# Reworking a minibinder for a bacterial DAGKc domain

The target is a DAGKc domain-containing protein from Rhodospirillales.

Target sequence: MYVIHNPTAGRRNTGRLWNVLDCLASHGIPLKILETQYAGHATELARTAVRQGADMVVAAGGDGTIAEVVAGMMHSDTRLGIIPLGTANVLAHEFNLPFAPKALAAVLGSDGGTPLWPGILKSSDHSRLFVQMVGAGFDAHVVHHIDLGTKRLLGRGAYVLQTVRELPRYQFPSLCVRADGKEYHAASVIVSKGRLYGGPYLLSSDALPGEPGFSVTLFEHGGVSSALMAGISLPQGKMGSLPGVQTVRASHIEITTPEGLPVQADGDPAGMLPFEIMDASGPVVLATG

Starting binder design: MTDEQVKELIEEFLELADEYLESGLKNVTDEDLEQVDKDADKIEEKLKKKFGKIDEEELKIFAEFFAKLLKEFLKEEFKN

Co-folded model of the target and the binder:
């Protein structure tokens, strides 16, 4: 079992990592622990682990680290494991993974799993894999405005308060979104594999993370009032019933204008518009118990 | 509410958050949380007076959200 750990992820969760590893080691599971040193390094470490015949590669970090690990193990029989150490841990919540170390170690030591079908975010000069979502609009603006070091140190309340601080500063420019050939205009868009956003909060009940295709949530109304109401409605599970919010399914999405507007993927900065979104070539098997 | 009115509400609550951070609190008590609710009520009244026409129902919804958010923030920042 190879464990790829992002040491900058979740200093608050260091105890969880070591408690899970102690449980695995106490059951005689051989562990090789590797630490990431830069963005994209987890992909390289995962590729090496697959070439060395790993049965499982465990991503110990946030959703962005999981995406990098998945990118390195695509097209292999290697199973994916998750130790959630990030702030939101959307994928762990999506698949109902236990956070208690003993239960999580039992999941990682079990056979089988559940398919997870990643997406590809493509620009003119590069592409990256994502496992949960791509966002453009206000949420991406916040992700780009809060550096990774600061984001990692904040609790939930402090992060939400910093998000509120950015809200009066954002201009809500209109996005041009094309989903399976149909054109939409929105102030914000979220293209998701899973149902959840920001942690355990429901965004789209129709999402199918184990299959090709995406749930595209369009926020047609811009402005501070609309964005604040969307944020209030999210924990209530009522965001999809707000005026000017619609959800459609699509297999191919283009977000073209305005050029230079920030994009986030899996909670991390992911560059600037324009972007194209499509399915990855196949799934990975996630250990779920 | 207009975007101008919501921006003003946000500014008032951010200023309130800064006041609590600078107050020298070491632990957050139930009395402190009740004071946040009272301070939120004062901010609501301030906005009603400043803006002659305001959606009072929506103002209450947003002010209650910010009061709740501020209480969560204080519990995190001053947990010992």
């Amino acid at each position: 079992m190879y464990v790829i750990h992002n040491p900058t992820a979740g200093r608050r969760n260091t105890g969880r990592l070591w408690n899970v590893l102690d449980c695995l080691a106490s059951h005689g599971i051989p562990l090789k622990i590797l630490e990431t040193q830069y963005a994209g390094h987890a992909t390289e470490l995962a590729r090496t682990a697959v070439r060395q015949g790993a049965d499982m590669v465990v991503a110990a970090g946030g959703d962005g680290t999981i995406a990098e690990v998945v990118a390195g193990m695509m097209h292999s029989d290697t199973r994916l494991g998750i130790i959630p150490l990030g702030t939101a841990n959307v994928l762990a919540h999506e698949f109902n993974l236990p956070f208690a170390p003993k239960a999580l170690a039992a999941v990682l030591g079990s056979d089988g799993g559940t398919p997870l079908w990643p997406g590809i975010l493509k620009s003119s000069d590069h592409s990256r894999l994502f496992v949960q979502m791509v966002g453009a609009g206000f949420d991406a603006h916040v992700v780009h405005h809060i550096d990774l070091g600061t984001k990692r140190l904040l609790g939930r309340g402090a992060y939400v308060l910093q998000t509120v601080r950015e809200l009066p500063r954002y201009q809500f420019p209109s996005l041009c979104v094309r989903a399976d050939g149909k054109e939409y205009h929105a102030a914000s868009v979220i293209v998701s594999k899973g149902r959840l956003y920001g942690g355990p909060y429901l965004l789209s009940s129709d999402a199918l993370p184990g299959e090709p295709g995406f749930s595209v949530t369009l926020f047609e109304h811009g402005g501070v009032s609309s964005a604040l109401m969307a944020g209030i409605s999210l924990p209530q599970g009522k965001m999809g019933s707000l005026p000017g919010v619609q959800t459609v399914r699509a297999s191919h999405i283009e977000i073209t204008t305005p050029e230079g507007l920030p994009v986030q993927a899996d909670g991390d900065p992911a560059g600037m518009l324009p972007f194209e979104i499509m399915d990855a070539s196949g799934p990975v098997v996630l250990a779920t118990g | 509410m207009t975007d101008e009115q919501v921006k003003e509400l946000i500014e008032e609550f951010l200023e309130l958050a800064d006041e609590y951070l600078e107050s020298g609190l070491k632990n957050v008590t139930d009395e402190d949380l009740e004071q946040v609710d009272k301070d939120a009520d004062k901010i609501e009244e301030k906005l009603k007076k400043k803006f002659g026409k305001i959606d009072e129902e929506e103002l209450k919804i947003f002010a209650e959200f910010f009061a709740k958010l501020l209480k969560e923030f204080l519990k995190e920042e001053f947990k010992n």

Every structure and every verdict on binding here is computed; nothing has been measured in a laboratory.

## E58V, L69V and E76R

The first candidate makes three replacements on the binder's helix 3: E58V, L69V and E76R. It is less likely to bind, by the model, so the starting design remains the baseline. V58 still rests against the target's M229, as E58 did. V69 keeps V160 and L161 but gives up G157. The larger change is at 76, where the glutamate's side chain hydrogen-bonds to the backbone of the target's R156, G157 and A158 and lies against G155. R76 has no steady contact there. Swapping a negative charge for a positive one probably costs those bonds, though the three edits were not separated.

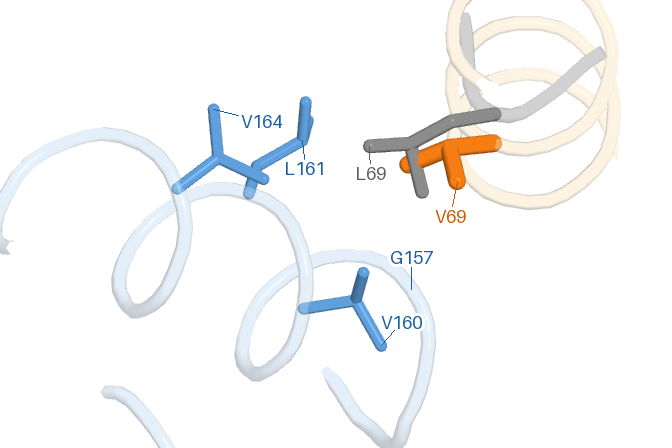
Close-up of L69V near the target's G157, V160, L161 and V164, with the old side chain in gray, the new one in orange and the target in blue. These views use one predicted model apiece and draw its polar contacts as dashes; the description keeps to bonds found in a majority of the models.

## D3E, L14I and L69V

This candidate puts D3E and L14I on helix 1 and L69V on helix 3. The model rates it about as likely to bind as the baseline, which stays in place. E3 keeps everything D3 had: contact with the target's G223 and V224, and side-chain hydrogen bonds to the backbone of V224 and S225. That fits the shared negative charge of the two residues. I14 still meets R165 but loses L161, and V69 again loses G157. Elsewhere, the binder's D18 gains a salt bridge with R165, while M1 loses its backbone hydrogen bond to S225.

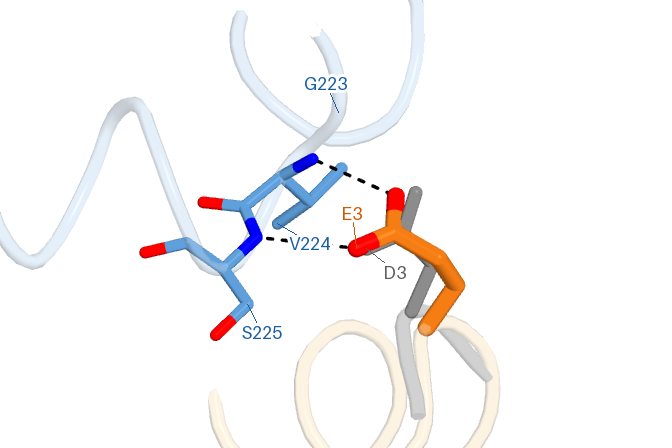
Close-up of D3E beside the target's G223, V224 and S225.

## F66L, L69V and K79G

Here F66L and L69V change helix 3, and K79G changes the loop near the binder's end. The candidate is more likely to bind, by the model, and becomes the new baseline with all three replacements. The contacts don't explain why. L66 keeps the target's V164 but loses L228, V69 loses G157, and L14 no longer reaches L161. Neither K79 nor G79 has a steady contact with the target. The predicted gain therefore belongs to the set, not to any one member.

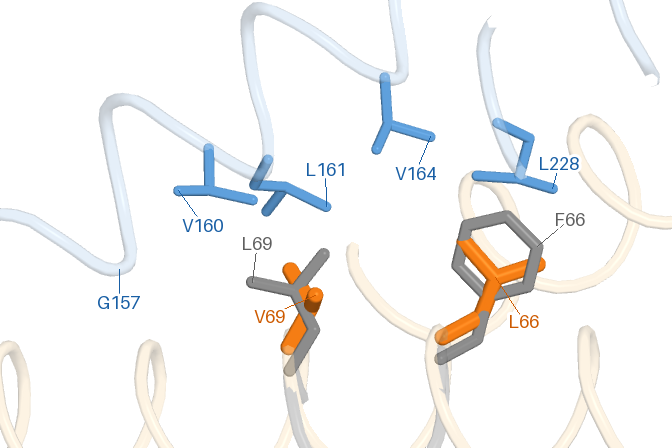
Close-up of L69V and F66L with the target's G157, V160, L161, V164 and L228.

## L14F, F73G and E76Q

The next replacements are L14F on helix 1, with F73G and E76Q on helix 3. Together they make the candidate less likely to bind, by the model, and the baseline is unchanged. F14 actually reaches more of the target than L14 did, adding L161 and V164 to R165. F73, however, sits against G157, A158 and L161, and G73 has no side chain to replace it, a likely contributor to the result. Q76 stays beside G155 but hydrogen-bonds only to the backbone of A158, no longer to R156 or G157.

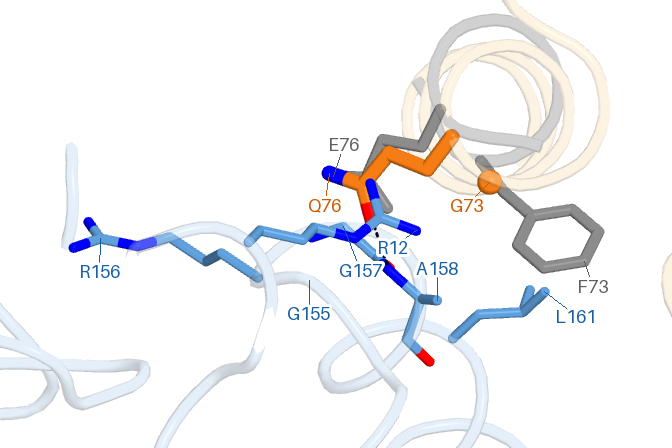
Close-up of E76Q and F73G around the target's R12, G155, R156, G157, A158 and L161.

## D3R, I61P and F62Y

This candidate combines D3R on helix 1 with I61P and F62Y on helix 3. It is much less likely to bind, by the model, and is set aside. R3 loses D3's contacts with the target's G223 and V224 and its hydrogen bonds, keeping only a glancing touch on Y170. Y62 holds the same three neighbors as F62: L228, M229 and I232. P61 makes only slight contact with I232, much as I61 did, but proline tends to disrupt a helix, and that may be part of the trouble. V6 and I10 also lose contacts on helix 1.

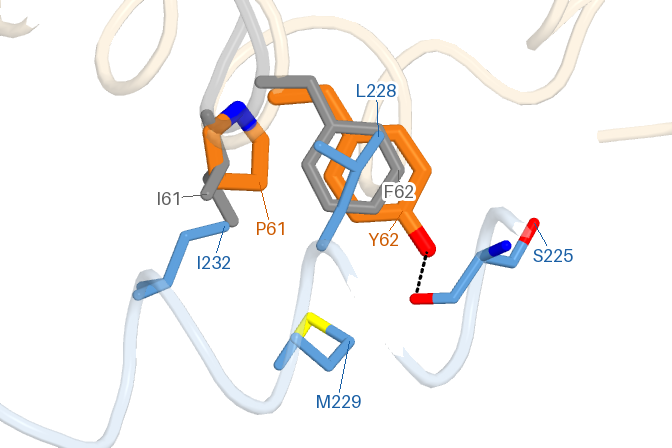
Close-up of F62Y and I61P near the target's S225, L228, M229 and I232.

## D18M, F62L and E76I

D18M sits on helix 1; F62L and E76I sit on helix 3. With these replacements the candidate is much less likely to bind, by the model, and the baseline holds. The model does not settle on a reliable placement, so there are no new contacts to compare. In the baseline, D18 lightly touches the target's R165, F62 covers L228, M229 and I232, and E76 bonds to the backbone of R156, G157 and A158. Isoleucine at 76 cannot make those side-chain hydrogen bonds, which may contribute, but the shares of the three edits are unknown.

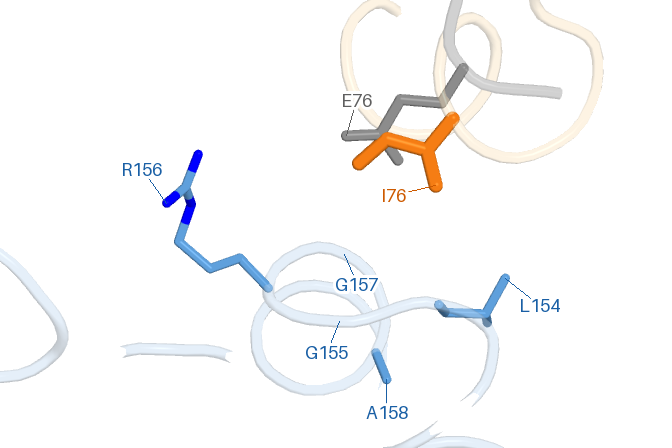
Close-up of E76I by the target's L154, G155, R156, G157 and A158.

## M1K, L14T and D18K

Three replacements fall near the start of the binder: M1K in the loop, then L14T and D18K on helix 1. The candidate is less likely to bind, by the model, and the baseline stays. T14 still lies against the target's R165, as L14 did. K1 loses a faint contact with S225, and K18 loses D18's light touch on R165. Lysine and arginine are both positively charged, so repulsion at 18 is a plausible part of the cost. F62 gains contact with S225, evidently without making up the difference.

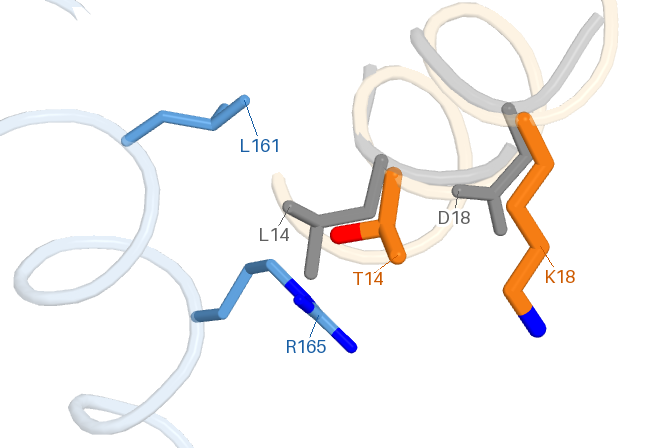
Close-up of L14T and D18K beside the target's L161 and R165.

## F62H, F65L and V69L

All three replacements, F62H, F65L and V69L, are on helix 3, the last restoring the starting residue. The candidate is much less likely to bind, by the model, so the baseline is kept. H62 keeps the target's L228 and M229 but loses I232. L65 still meets both L228 and I232, while L69 keeps V160 and loses L161. Histidine is more polar than phenylalanine, a poorer match for this greasy patch, which may matter here. New contacts from A17 to L161, and a salt bridge from D18 to R165, do not rescue the prediction.

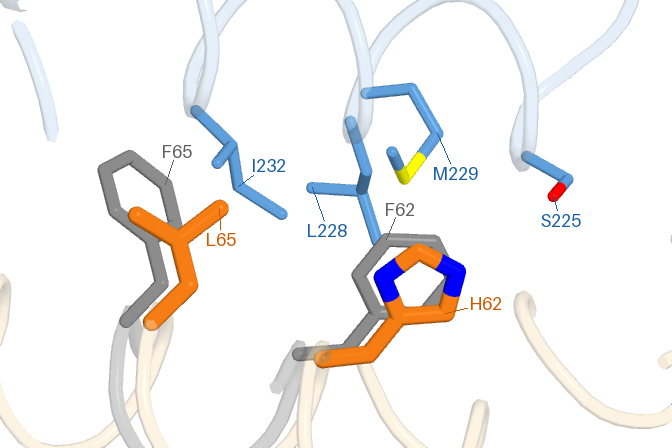
Close-up of F62H and F65L over the target's S225, L228, M229 and I232.

## D3V, I10T and A17W

This set is confined to helix 1: D3V, I10T and A17W. The candidate is much less likely to bind, by the model, and the baseline survives. No dependable placement comes out, so only the old contacts can be described. D3 bonds to the backbone of the target's V224 and S225, I10 lies against V164, L167 and P168, and A17 just grazes L161. Valine at 3 has no side chain able to make D3's hydrogen bonds, a probable loss, although the other two edits could matter as much.

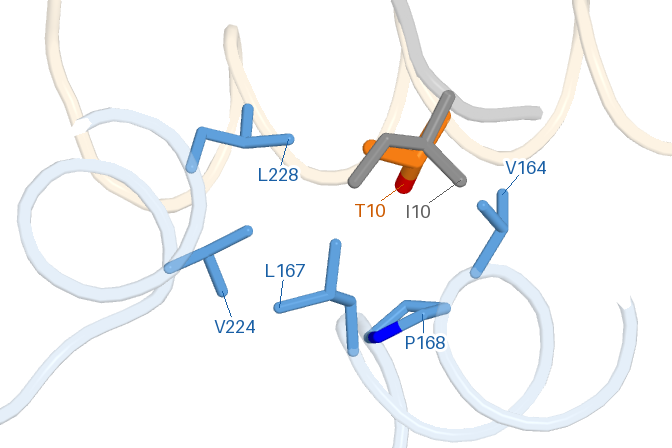
Close-up of I10T with the target's V164, L167, P168, V224 and L228.

## K7Y, F65N and E76D

K7Y is on helix 1, F65N and E76D on helix 3. The candidate is much less likely to bind, by the model, and is not carried forward. Y7 keeps the target's P168 but loses V224. N65 keeps I232 but loses L228, consistent with a small polar side chain replacing a large aromatic one. D76 preserves the negative charge and the bonds to the backbone of R156 and G157, yet loses the one to A158. D3 also loses its contact with V224, including a hydrogen bond, while E72 gains G157.

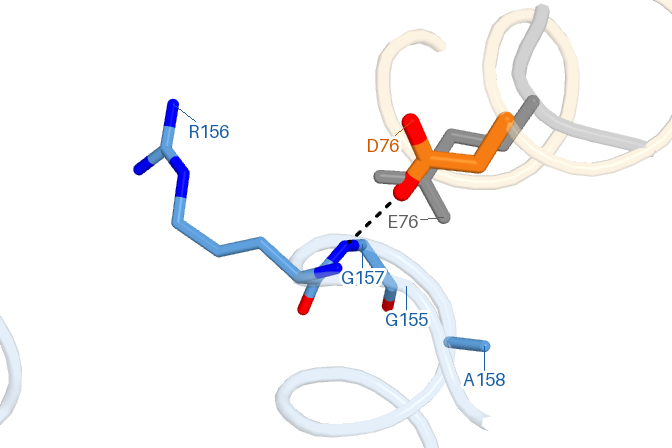
Close-up of E76D at the target's G155, R156, G157 and A158.

## E11L, I61M and L66I

This candidate pairs E11L on helix 1 with I61M and L66I on helix 3. The model sees essentially no change in the likelihood of binding, and the baseline stays. L11 gains a slight touch on the target's P168, where E11 had no steady contact. M61 settles more firmly against M229 and I232 than I61 did. I66 loses V164 and only brushes L228. All three new side chains are nonpolar, and the small gains and losses may simply offset one another.

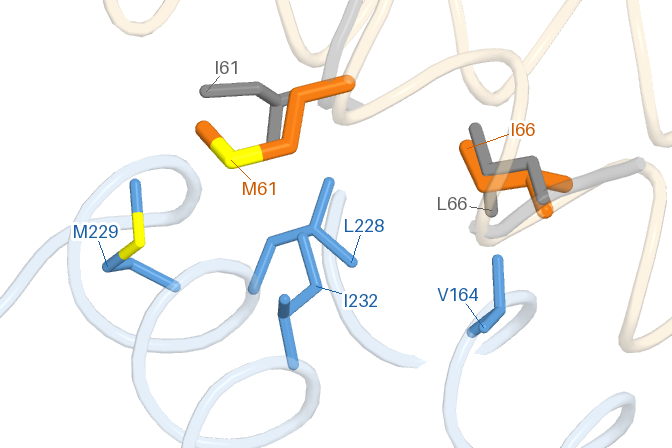
Close-up of I61M and L66I near the target's V164, L228, M229 and I232.

## V6A, I10V and E11L

Helix 1 takes all three replacements: V6A, I10V and E11L. The candidate is more likely to bind, by the model, and becomes the new baseline with all three included. A6 keeps the target's V224 and S225 despite its smaller side chain. V10 holds L167 and P168, trading V164 for L228. L11 now lies against P168, and a greasy residue suits that neighbor better than a charged one, which may help. Around them, L14 gains V164, D18 forms a salt bridge with R165 and F62 gains S225, while D3 loses its hydrogen bond to S225's backbone. The edits' separate effects remain unknown.

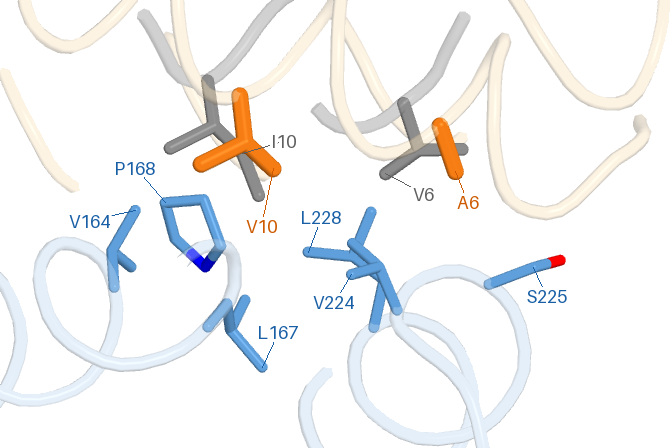
Close-up of I10V and V6A with the target's V164, L167, P168, V224, S225 and L228.

## K7R, I61V and F65Y

K7R changes helix 1; I61V and F65Y change helix 3. The candidate comes out level with the baseline in the model's view, so nothing is carried forward. R7 keeps the target's P168, adds V224 and gains a side-chain hydrogen bond to P168's backbone. V61 has the same slight contact with I232 as I61. Y65 keeps L228, G231 and I232, as might be expected when one large aromatic ring replaces another. The extra contacts at 7 bring no predicted benefit overall.

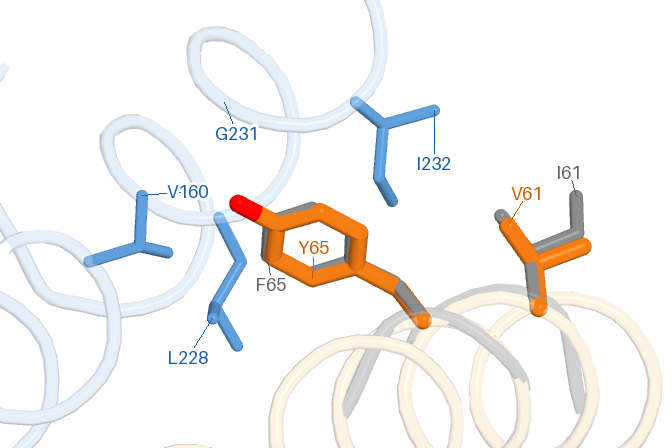
Close-up of F65Y and I61V by the target's V160, L228, G231 and I232.

## F65L, L66F and E76R

F65L, L66F and E76R all lie on helix 3, with L66F restoring the starting residue. The candidate is much less likely to bind, by the model, and the baseline remains. L65 keeps only the target's I232, losing L228 and G231. F66 meets V164 and L228, just as L66 does. R76 still touches G155 but loses its hydrogen bonds to the backbone of R156, G157 and A158, and sits close to the target's R12. Two positive charges side by side are a likely penalty. D3 regains a bond to S225's backbone, while F62 loses its contact with S225.

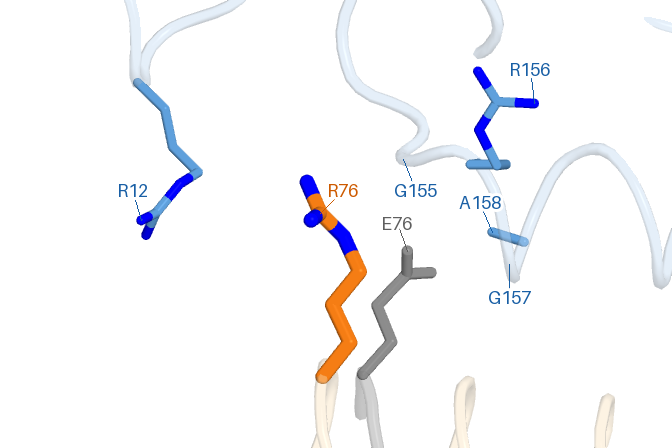
Close-up of E76R near the target's R12, G155, R156, G157 and A158.

## D3A, I61W and F65I

The replacements are D3A on helix 1, and I61W and F65I on helix 3. This candidate is much less likely to bind, by the model, leaving the baseline as it was. Its placement is too uncertain for new contacts to be read. In the baseline, D3 bonds to the backbone of the target's V224, I61 lightly touches I232, and F65 covers L228, G231 and I232. Alanine cannot make D3's side-chain hydrogen bond, one plausible loss among three untested alone.

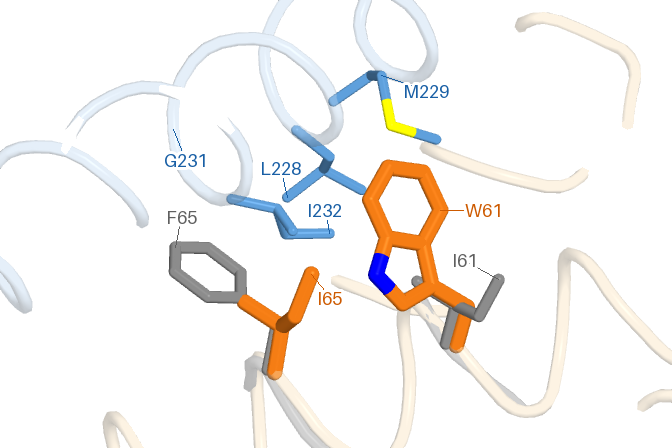
Close-up of F65I and I61W, laid onto the earlier design's pose, with the target's L228, M229, G231 and I232.

## A6L, L21D and E58L

A6L and L21D are on helix 1, and E58L is on helix 3. The candidate is less likely to bind, by the model, and the baseline stands. L6 keeps A6's contacts with the target's V224 and S225, but nearby D3 loses G223 and its hydrogen bond to V224's backbone, and V10 loses L228. The bulkier leucine may disturb its neighbors. D21 and L58 also lose light contacts, with R165 and M229 respectively.

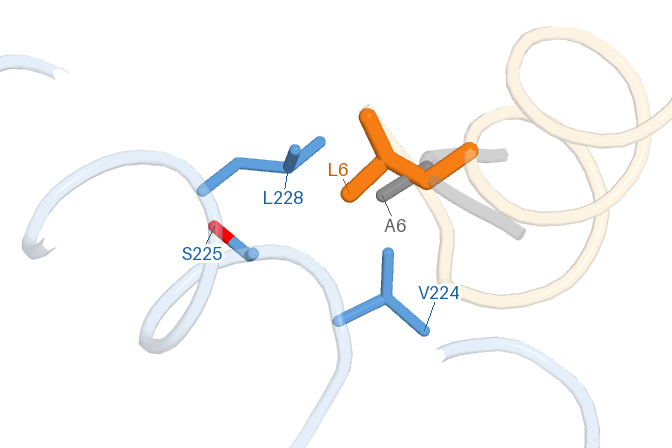
Close-up of A6L beside the target's V224, S225 and L228.

## The final design

The best design overall is the one carrying F66L, L69V, K79G, V6A, I10V and E11L. It is much more likely to bind than the starting design, by the model, and its predicted interface is confident.

Final binder sequence: MTDEQAKELVLEFLELADEYLESGLKNVTDEDLEQVDKDADKIEEKLKKKFGKIDEEELKIFAEFLAKVLKEFLKEEFGN

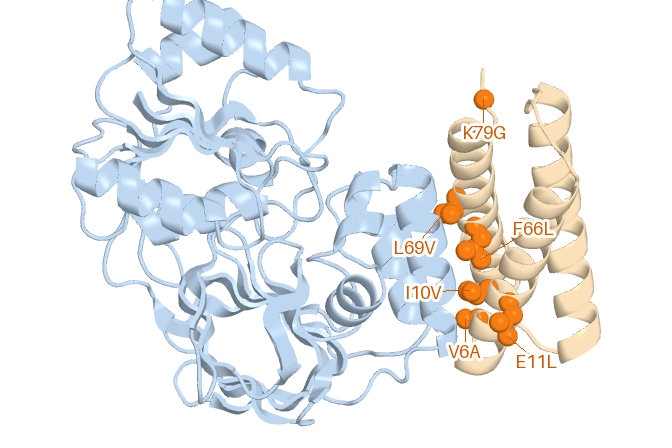
The whole final complex, with the target in pale blue, the binder in pale orange and the side chains that differ from the start as orange spheres.

## What this target wants from a binder

The predictions favor a two-helix interface: greasy in the middle, with acidic side chains at key points around it. Most edits came in groups, so these lessons describe patterns rather than proven causes.

On helix 3, keep large aromatics at 62 and 65, facing the target's L228 and I232. Tyrosine was tolerated at 65, but leucine, isoleucine and asparagine there all appeared in much weaker predictions, as did every replacement of F62. Keep F73 against G157, A158 and L161. Keep glutamate at 76: arginine, glutamine, isoleucine and even aspartate all came with predicted losses. Leucine at 66 and valine at 69 serve well, though their individual value is unproven.

On helix 1, keep an acid at 3 to bond with the backbone around V224; glutamate held level, while arginine, valine and alanine accompanied large losses. Aspartate at 18 suits the positively charged R165. A small alanine at 6, valine at 10 and leucine at 11 belong to the favored set, and leucine at 14 remains a sound choice. At 7, lysine or arginine looks acceptable.

Avoid positive charge at 3, 18 and 76, polar replacements in the greasy center, and proline within helix 3.